Target, a ROK family protein from Hyphomicrobiales: MNARRLVAVAGEGNETASALLDRYARNVSVGIANLQQTMAPNFFILHGDVVGGGPVMTEAIDRHVRQLVPTRPGGEVEIVAGDAEDVAALRGAAGLVLSEALQFAV

Starting minibinder: SMELMDEIFDKAIEVIELADKKGDSEALEEVSAAVSKALDAKFSGDEEDMKEALKTLEKILKYLENN

Here is the predicted structure of the unmutated complex.
């Protein structure tokens, strides 16, 4: 099972599952913030288990990243979920691809 | 590592649902701590700590099943 099951149980009103979902999202977000500060790609494609959490997970990650990343000229960090090849092709953009726990997919 | 984290999540959900059914708030706190440690270990690459977290979850589940 993956993040999808965690999101489903949290959506049923389970407070423990909700807290764990938030912790998962925060851990992903810390990694994004560190990479943003180091490489400044401004665009992150999430891949792997985290994608199974759907919009609930992606919104939680985005919320945490906005709290962790200082105000910057040039706009906000953009985070999308999906297959790295499909997303990059559709956007015509280079981005940093993250696969679960920020394992770097090359 | 990915299979291990999936196993940890699956076990954690089993424990959470049983602990909720029994009203065991201490077990819920222990599950939360174990999964949080496993998540930290996953992001730092510490597979041994992940395995320890899984063992903790299994012990909590066994306790709940027997009490």
């Amino acid at each position: 099972m993956n993040a999808r099951r965690l999101v489903a149980v949290a959506g049923e009103g389970n407070e423990t599952a909700s807290a764990l979902l938030d912790r998962y999202a925060r851990n992903v977000s810390v990694g994004i913030a560190n990479l943003q500060q180091t490489m400044a790609p401004n665009f992150f494609i999430l891949h792997g288990d985290v994608v199974g959490g759907g919009p609930v997970m992606t919104e939680a990650i985005d919320r945490h990243v906005r709290q962790l990343v200082p105000t910057r000229p040039g706009g906000e960090v953009e985070i999308v979920a999906g297959d790295a090849e499909d997303v990059a092709a559709l956007r015509g953009a280079a981005g940093l691809v993250l696969s679960e726990a920020l394992q770097f997919a090359v | 590592s990915m299979e291990l984290m999936d196993e940890i999540f699956d076990k954690a959900i089993e424990v959470i649902e049983l602990a909720d059914k029994k009203g065991d708030s201490e077990a819920l706190e222990e599950v939360s701590a174990a999964v949080s440690k496993a998540l930290d270990a996953k992001f730092s690459g510490d597979e041994e700590d992940m395995k320890e977290a899984l063992k903790t979850l299994e012990k909590i589940l066994k306790y709940l099943e027997n009490n």

All structures and binding effects described here were computed, and none was measured experimentally.

## Candidate 1

S32F + V35L weakened the modelled interaction, and the starting design remained the parent. On the binder's second helix, S32 had grazed target T16 and L20, while V35 rested against L20. Larger side chains may have crowded this patch, though no reliable pose emerged to show it.

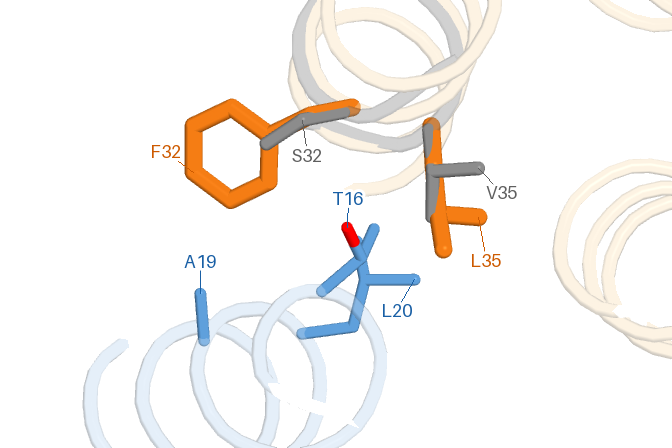
S32F + V35L near target T16, A19 and L20, with old side chains gray, new ones orange and target residues blue. These views use one predicted model apiece and draw its polar contacts as dashes; only those that persist from model to model count as bonds in the text.

## Candidate 2

D10N + D20R was predicted to diminish binding. In the parent's first helix, D10 formed a salt bridge with target R5, and D20 hydrogen-bonded to target N14. Both acids were replaced, but the uncertain placement left their separate effects unresolved.

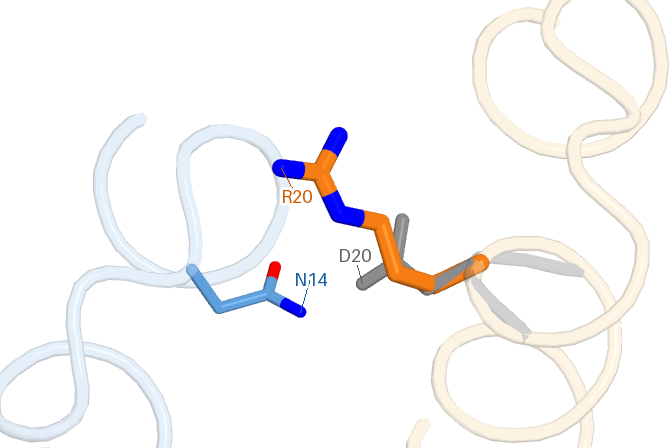
D20R overlaid on the parent's pose, near target N14.

## Candidate 3

With I16Y + F43Q, the modelled interaction got weaker. Binder I16 had lain against target T16, and F43 against target N27, V28 and A101. No dependable pose resulted, but polar glutamine probably substituted poorly for a ring on that largely nonpolar surface.

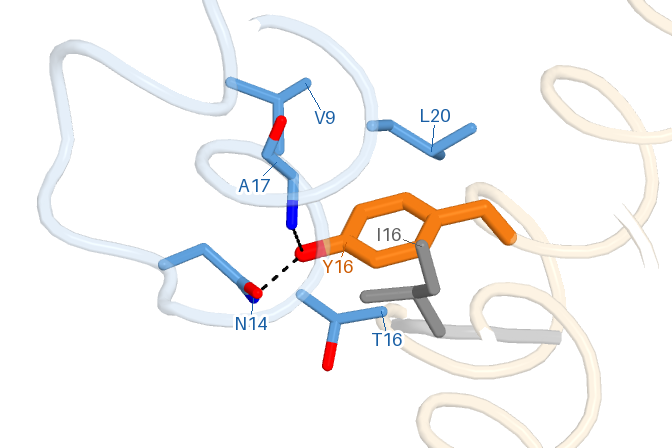
I16Y among target V9, N14, T16, A17 and L20.

## Candidate 4

E17L + V35L diminished predicted binding and left the binder's position uncertain. Binder E17 had only brushed target V9. Leucine at 35 had now appeared in two weaker candidates, suggesting limited room beside target L20, although it was never tested alone.

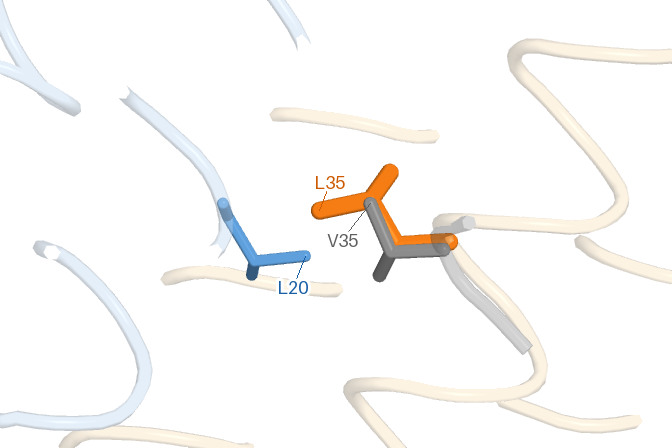
V35L beside target L20.

## Candidate 5

The modelled interaction weakened with D6L + F43P, and no trustworthy pose emerged. Binder D6 had touched target M1 and sat near the like-charged target D49. Any relief of repulsion was perhaps outweighed by proline, which removed the ring at 43 and tends to disrupt helices.

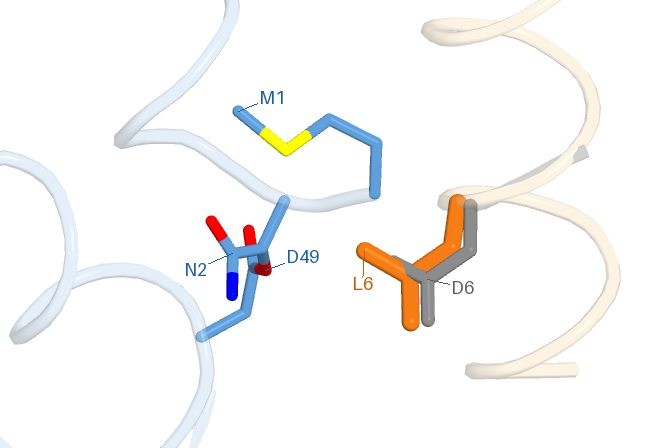
D6L overlaid on the parent's pose, near target M1, N2 and D49.

## Candidate 6

S1D + D10Y was predicted to diminish binding. Binder S1 had no consistent target contact, whereas D10 paired with target R5. Tyrosine could not keep that salt bridge and may have been too bulky, but the pose was too uncertain to tell.

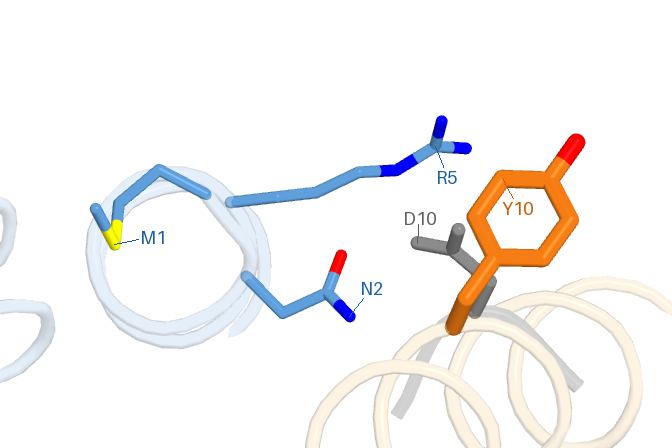
D10Y near target M1, N2 and R5.

## Candidate 7

M2H + V35G made the modelled interaction much stronger and became the parent. Binder H2 kept methionine's contact with target E100 and added a hydrogen bond to it. G35 only skimmed target L20, which binder L39 now packed against, and binder D40 gained a hydrogen bond to target N27. Removing valine may have let the second helix settle better, though the two mutations' contributions were not separated.

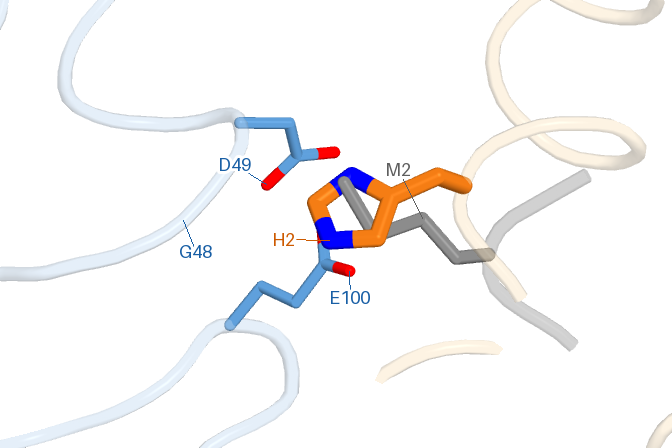
M2H near target G48, D49 and E100.

## Candidate 8

D6G + I13V left predicted binding essentially unchanged, and the parent was kept. Binder position 6 grazed target M1 and N2 either way. Binder V13 retained isoleucine's contact with target R5 and exchanged V9 for L6, while binder I16 reached target A17. A smaller hydrophobic residue seemed adequate at 13.

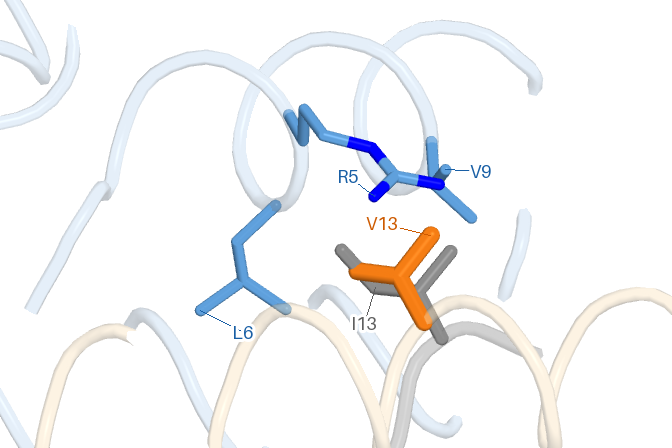
I13V beside target R5, L6 and V9.

## Candidate 9

F9A + L28I weakened the modelled interaction. Binder F9 had packed against target N2 and L6, whereas alanine touched M1 and N2. Binder F43 also lost target L102. Position 28 stayed marginal to target T16, so the missing ring at 9 was the likelier cause.

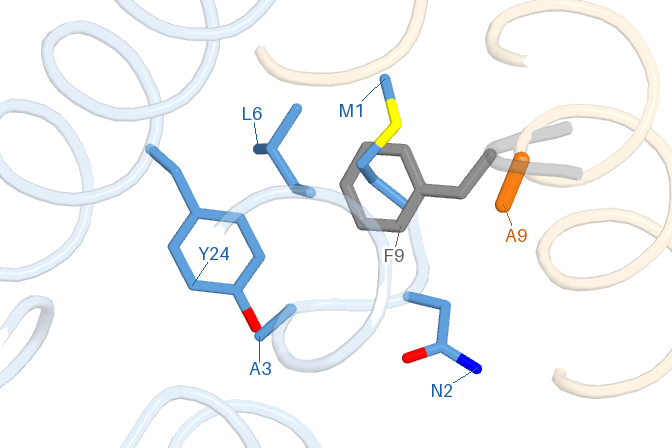
F9A near target M1, N2, A3, L6 and Y24.

## Candidate 10

Predicted binding held about level with D20G + K42R, which was not carried forward. Binder position 20 lost its hydrogen bond to target N14, and the salt bridge from binder position 42 moved from target E100 to D49. Neither original pairing appeared essential.

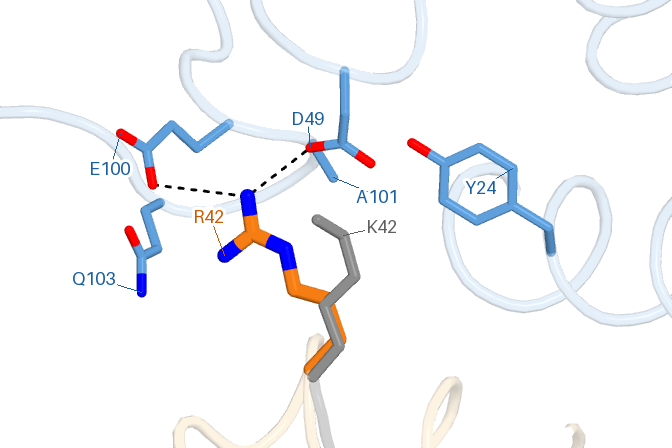
K42R near target Y24, D49, E100, A101 and Q103.

## Candidate 11

K42L + F43Y was predicted to diminish binding. Binder L42 gave up the salt bridge to target E100 and made only glancing contact with it and M1. Binder Y43 hydrogen-bonded to the E100 backbone and added packing on E100 and A101, but lost target Y24. Binder D20 also lost target N14, and L39 lost target L20. The new contacts apparently did not compensate.

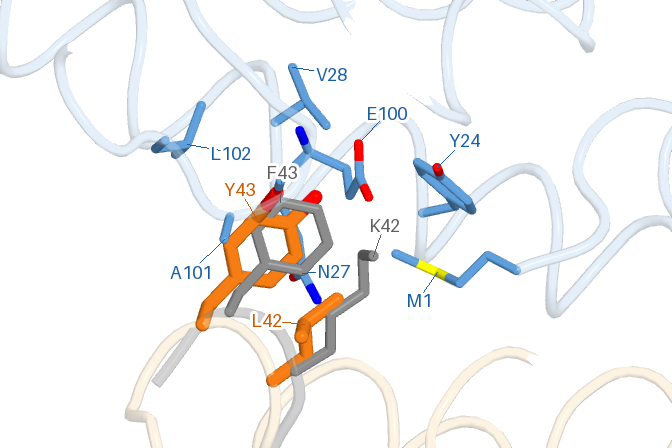
K42L + F43Y among target M1, Y24, N27, V28 and E100 to L102.

## Candidate 12

The modelled interaction got much weaker with L39A + F43G, leaving no reliable pose. Binder L39 had covered target L20, R23 and Y24, and F43 had covered target Y24, N27, V28 and L102. Truncating these neighbours, one helical turn apart, probably removed the hydrophobic core of the interface.

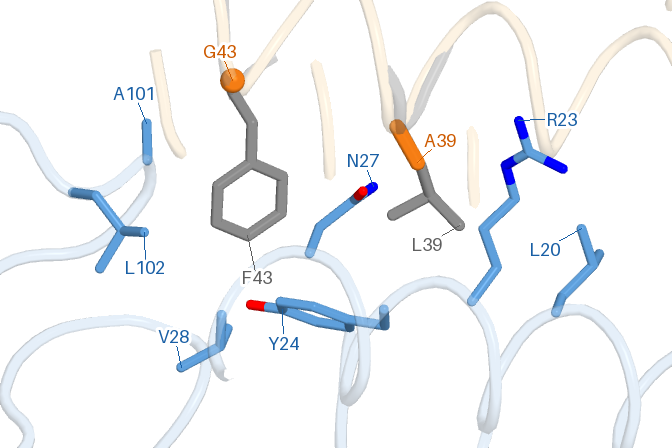
L39A + F43G overlaid on the parent's pose, facing target L20, R23, Y24, N27, V28 and L102.

## Candidate 13

D6S + E17S diminished predicted binding. Binder S6 brushed target M1 and N2 as aspartate had, and S17 made no lasting contact, ending a like-charge approach to target E12. These contacts did not explain the decline.

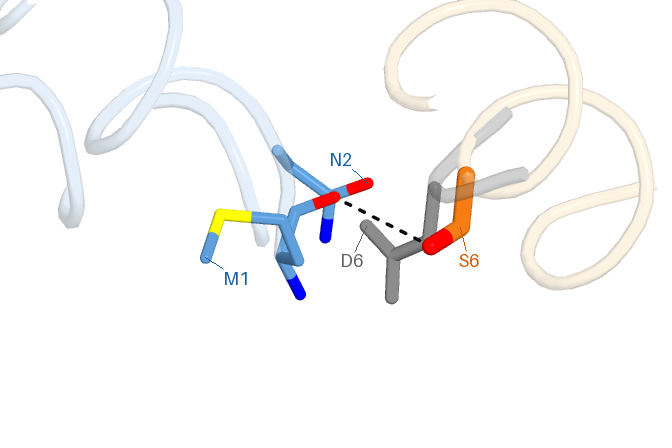
D6S near target M1 and N2.

## Candidate 14

F9V + L28P gave a weaker modelled interaction. Binder V9 touched target M1 in place of N2 and L6. Binder V31 gained target T16, while D20 lost target N14. As with alanine, a smaller residue at 9 failed to reach target L6, though proline at 28, still peripheral, may also have strained the second helix.

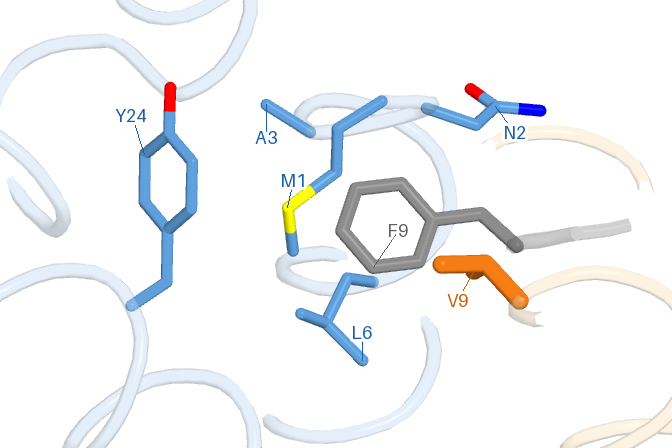
F9V near target M1, N2, A3, L6 and Y24.

## Candidate 15

E14D + S32E was predicted to boost binding and became the parent. Binder D14 formed a salt bridge with target R5 where glutamate had made no stable contact, and binder E17 formed another. Binder E32 packed against target A19, going beyond serine's light touch on T16 and L20, and binder I13 gained target L6. Together these gains plausibly outweighed the lost hydrogen bond between binder D20 and target N14.

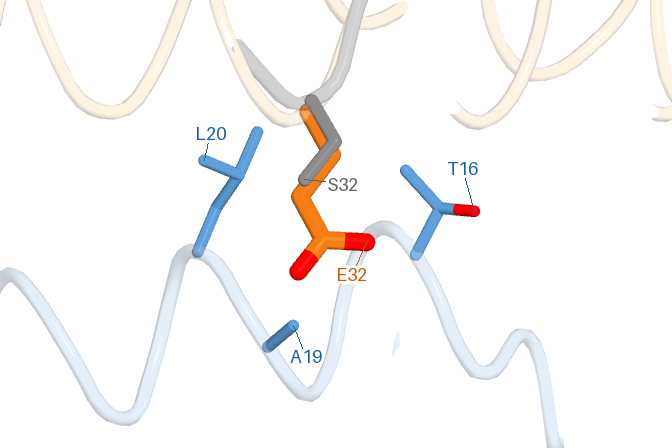
S32E beside target T16, A19 and L20.

## Candidate 16

V31W + D40L sharply weakened the modelled interaction, and no credible pose remained. Binder V31 had just reached target T16, where tryptophan may not have fitted. Leucine at 40 could supply neither aspartate's salt bridge to target R23 nor its hydrogen bond to target N27. Either change could have been responsible.

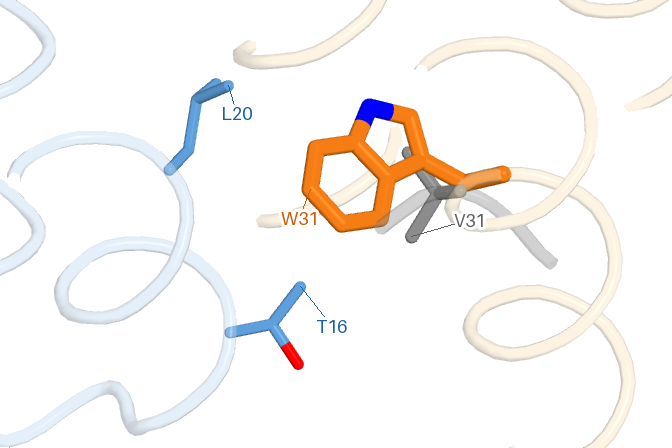
V31W near target T16 and L20.

## Candidate 17

With D10N + K42F, the modelled interaction got stronger, giving a new parent. Binder N10 lost the salt bridge to target R5 but kept a backbone hydrogen bond with it and gained a hydrogen bond to target N2. Binder F42 traded the E100 salt bridge for packing against target M1, E100 and A101, a surface leucine had hardly reached. Binder F43 gained M1 and E100 while releasing A101. Binder D6 no longer neighboured target D49, although binder E17 approached the like-charged target E12.

D10N had also featured in the weaker candidate 2, so its effect seemed to depend on context. Here, binder D14 and E17 may have made a third acid at target R5 unnecessary.

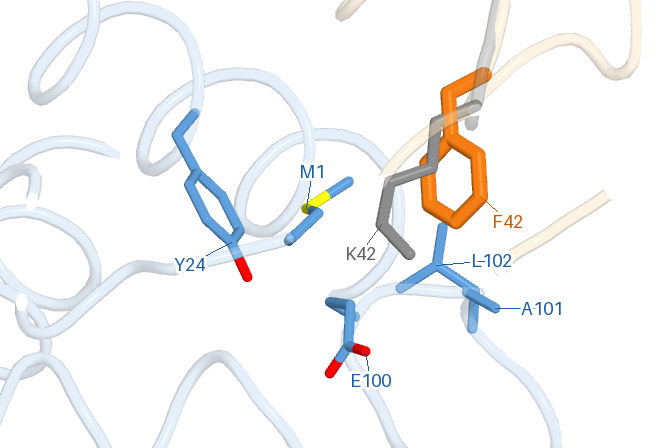
K42F among target M1, Y24, E100, A101 and L102.

## Candidate 18

I13Q + L28A was predicted to diminish binding greatly. Binder Q13 still contacted target R5 and L6, and position 28 remained marginal to target T16. However, binder N10 lost its hydrogen bonds to target N2 and R5, while binder E17 moved away from target E12. Polar glutamine may have unsettled a site that tolerated valine, or alanine may have loosened the binder's own packing.

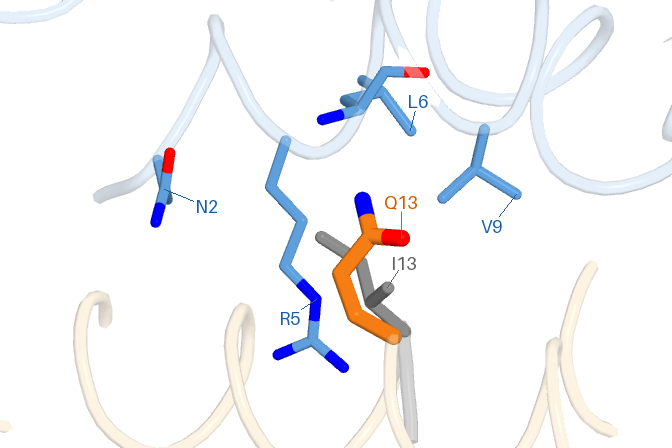
I13Q near target N2, R5, L6 and V9.

## Final design and target preferences

Candidate 17 was the best overall, carrying M2H + D10N + E14D + S32E + V35G + K42F. Its modelled interaction was much stronger than the starting design's, and its interface was confidently predicted.

Final sequence: SHELMDEIFNKAIDVIELADKKGDSEALEEVEAAGSKALDAFFSGDEEDMKEALKTLEKILKYLENN

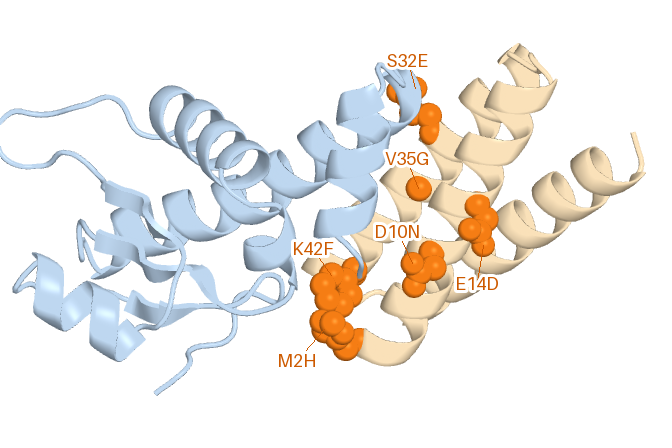
The final complex, with the target pale blue, the binder pale orange and side chains that differ from the start as orange spheres.

The predictions favored large hydrophobic side chains on the binder's second helix: L39 against target L20, R23 and Y24, and phenylalanines at 42 and 43 across target M1, Y24, N27, V28 and E100 to L102. On the first helix, they favored an aromatic residue at 9 and an aliphatic one at 13, both reaching target L6.

Around this core, the favored polar partners were binder D14 and E17 for target R5, binder D40 for target R23 and N27, and binder N10 for target N2. Glutamate at 32 lay against target T16 and A19, and glycine suited position 35. Binder H2 arrived with a large predicted gain, but its bond to target E100 did not persist in the final model.

Because mutations came in pairs, individual preferences remained inferences. The predictions argued against shrinking binder positions 9, 39 or 43, making 13 polar, removing the acid at 40, placing proline in the helices, or adding bulk at 31 or 35 beside target T16 and L20.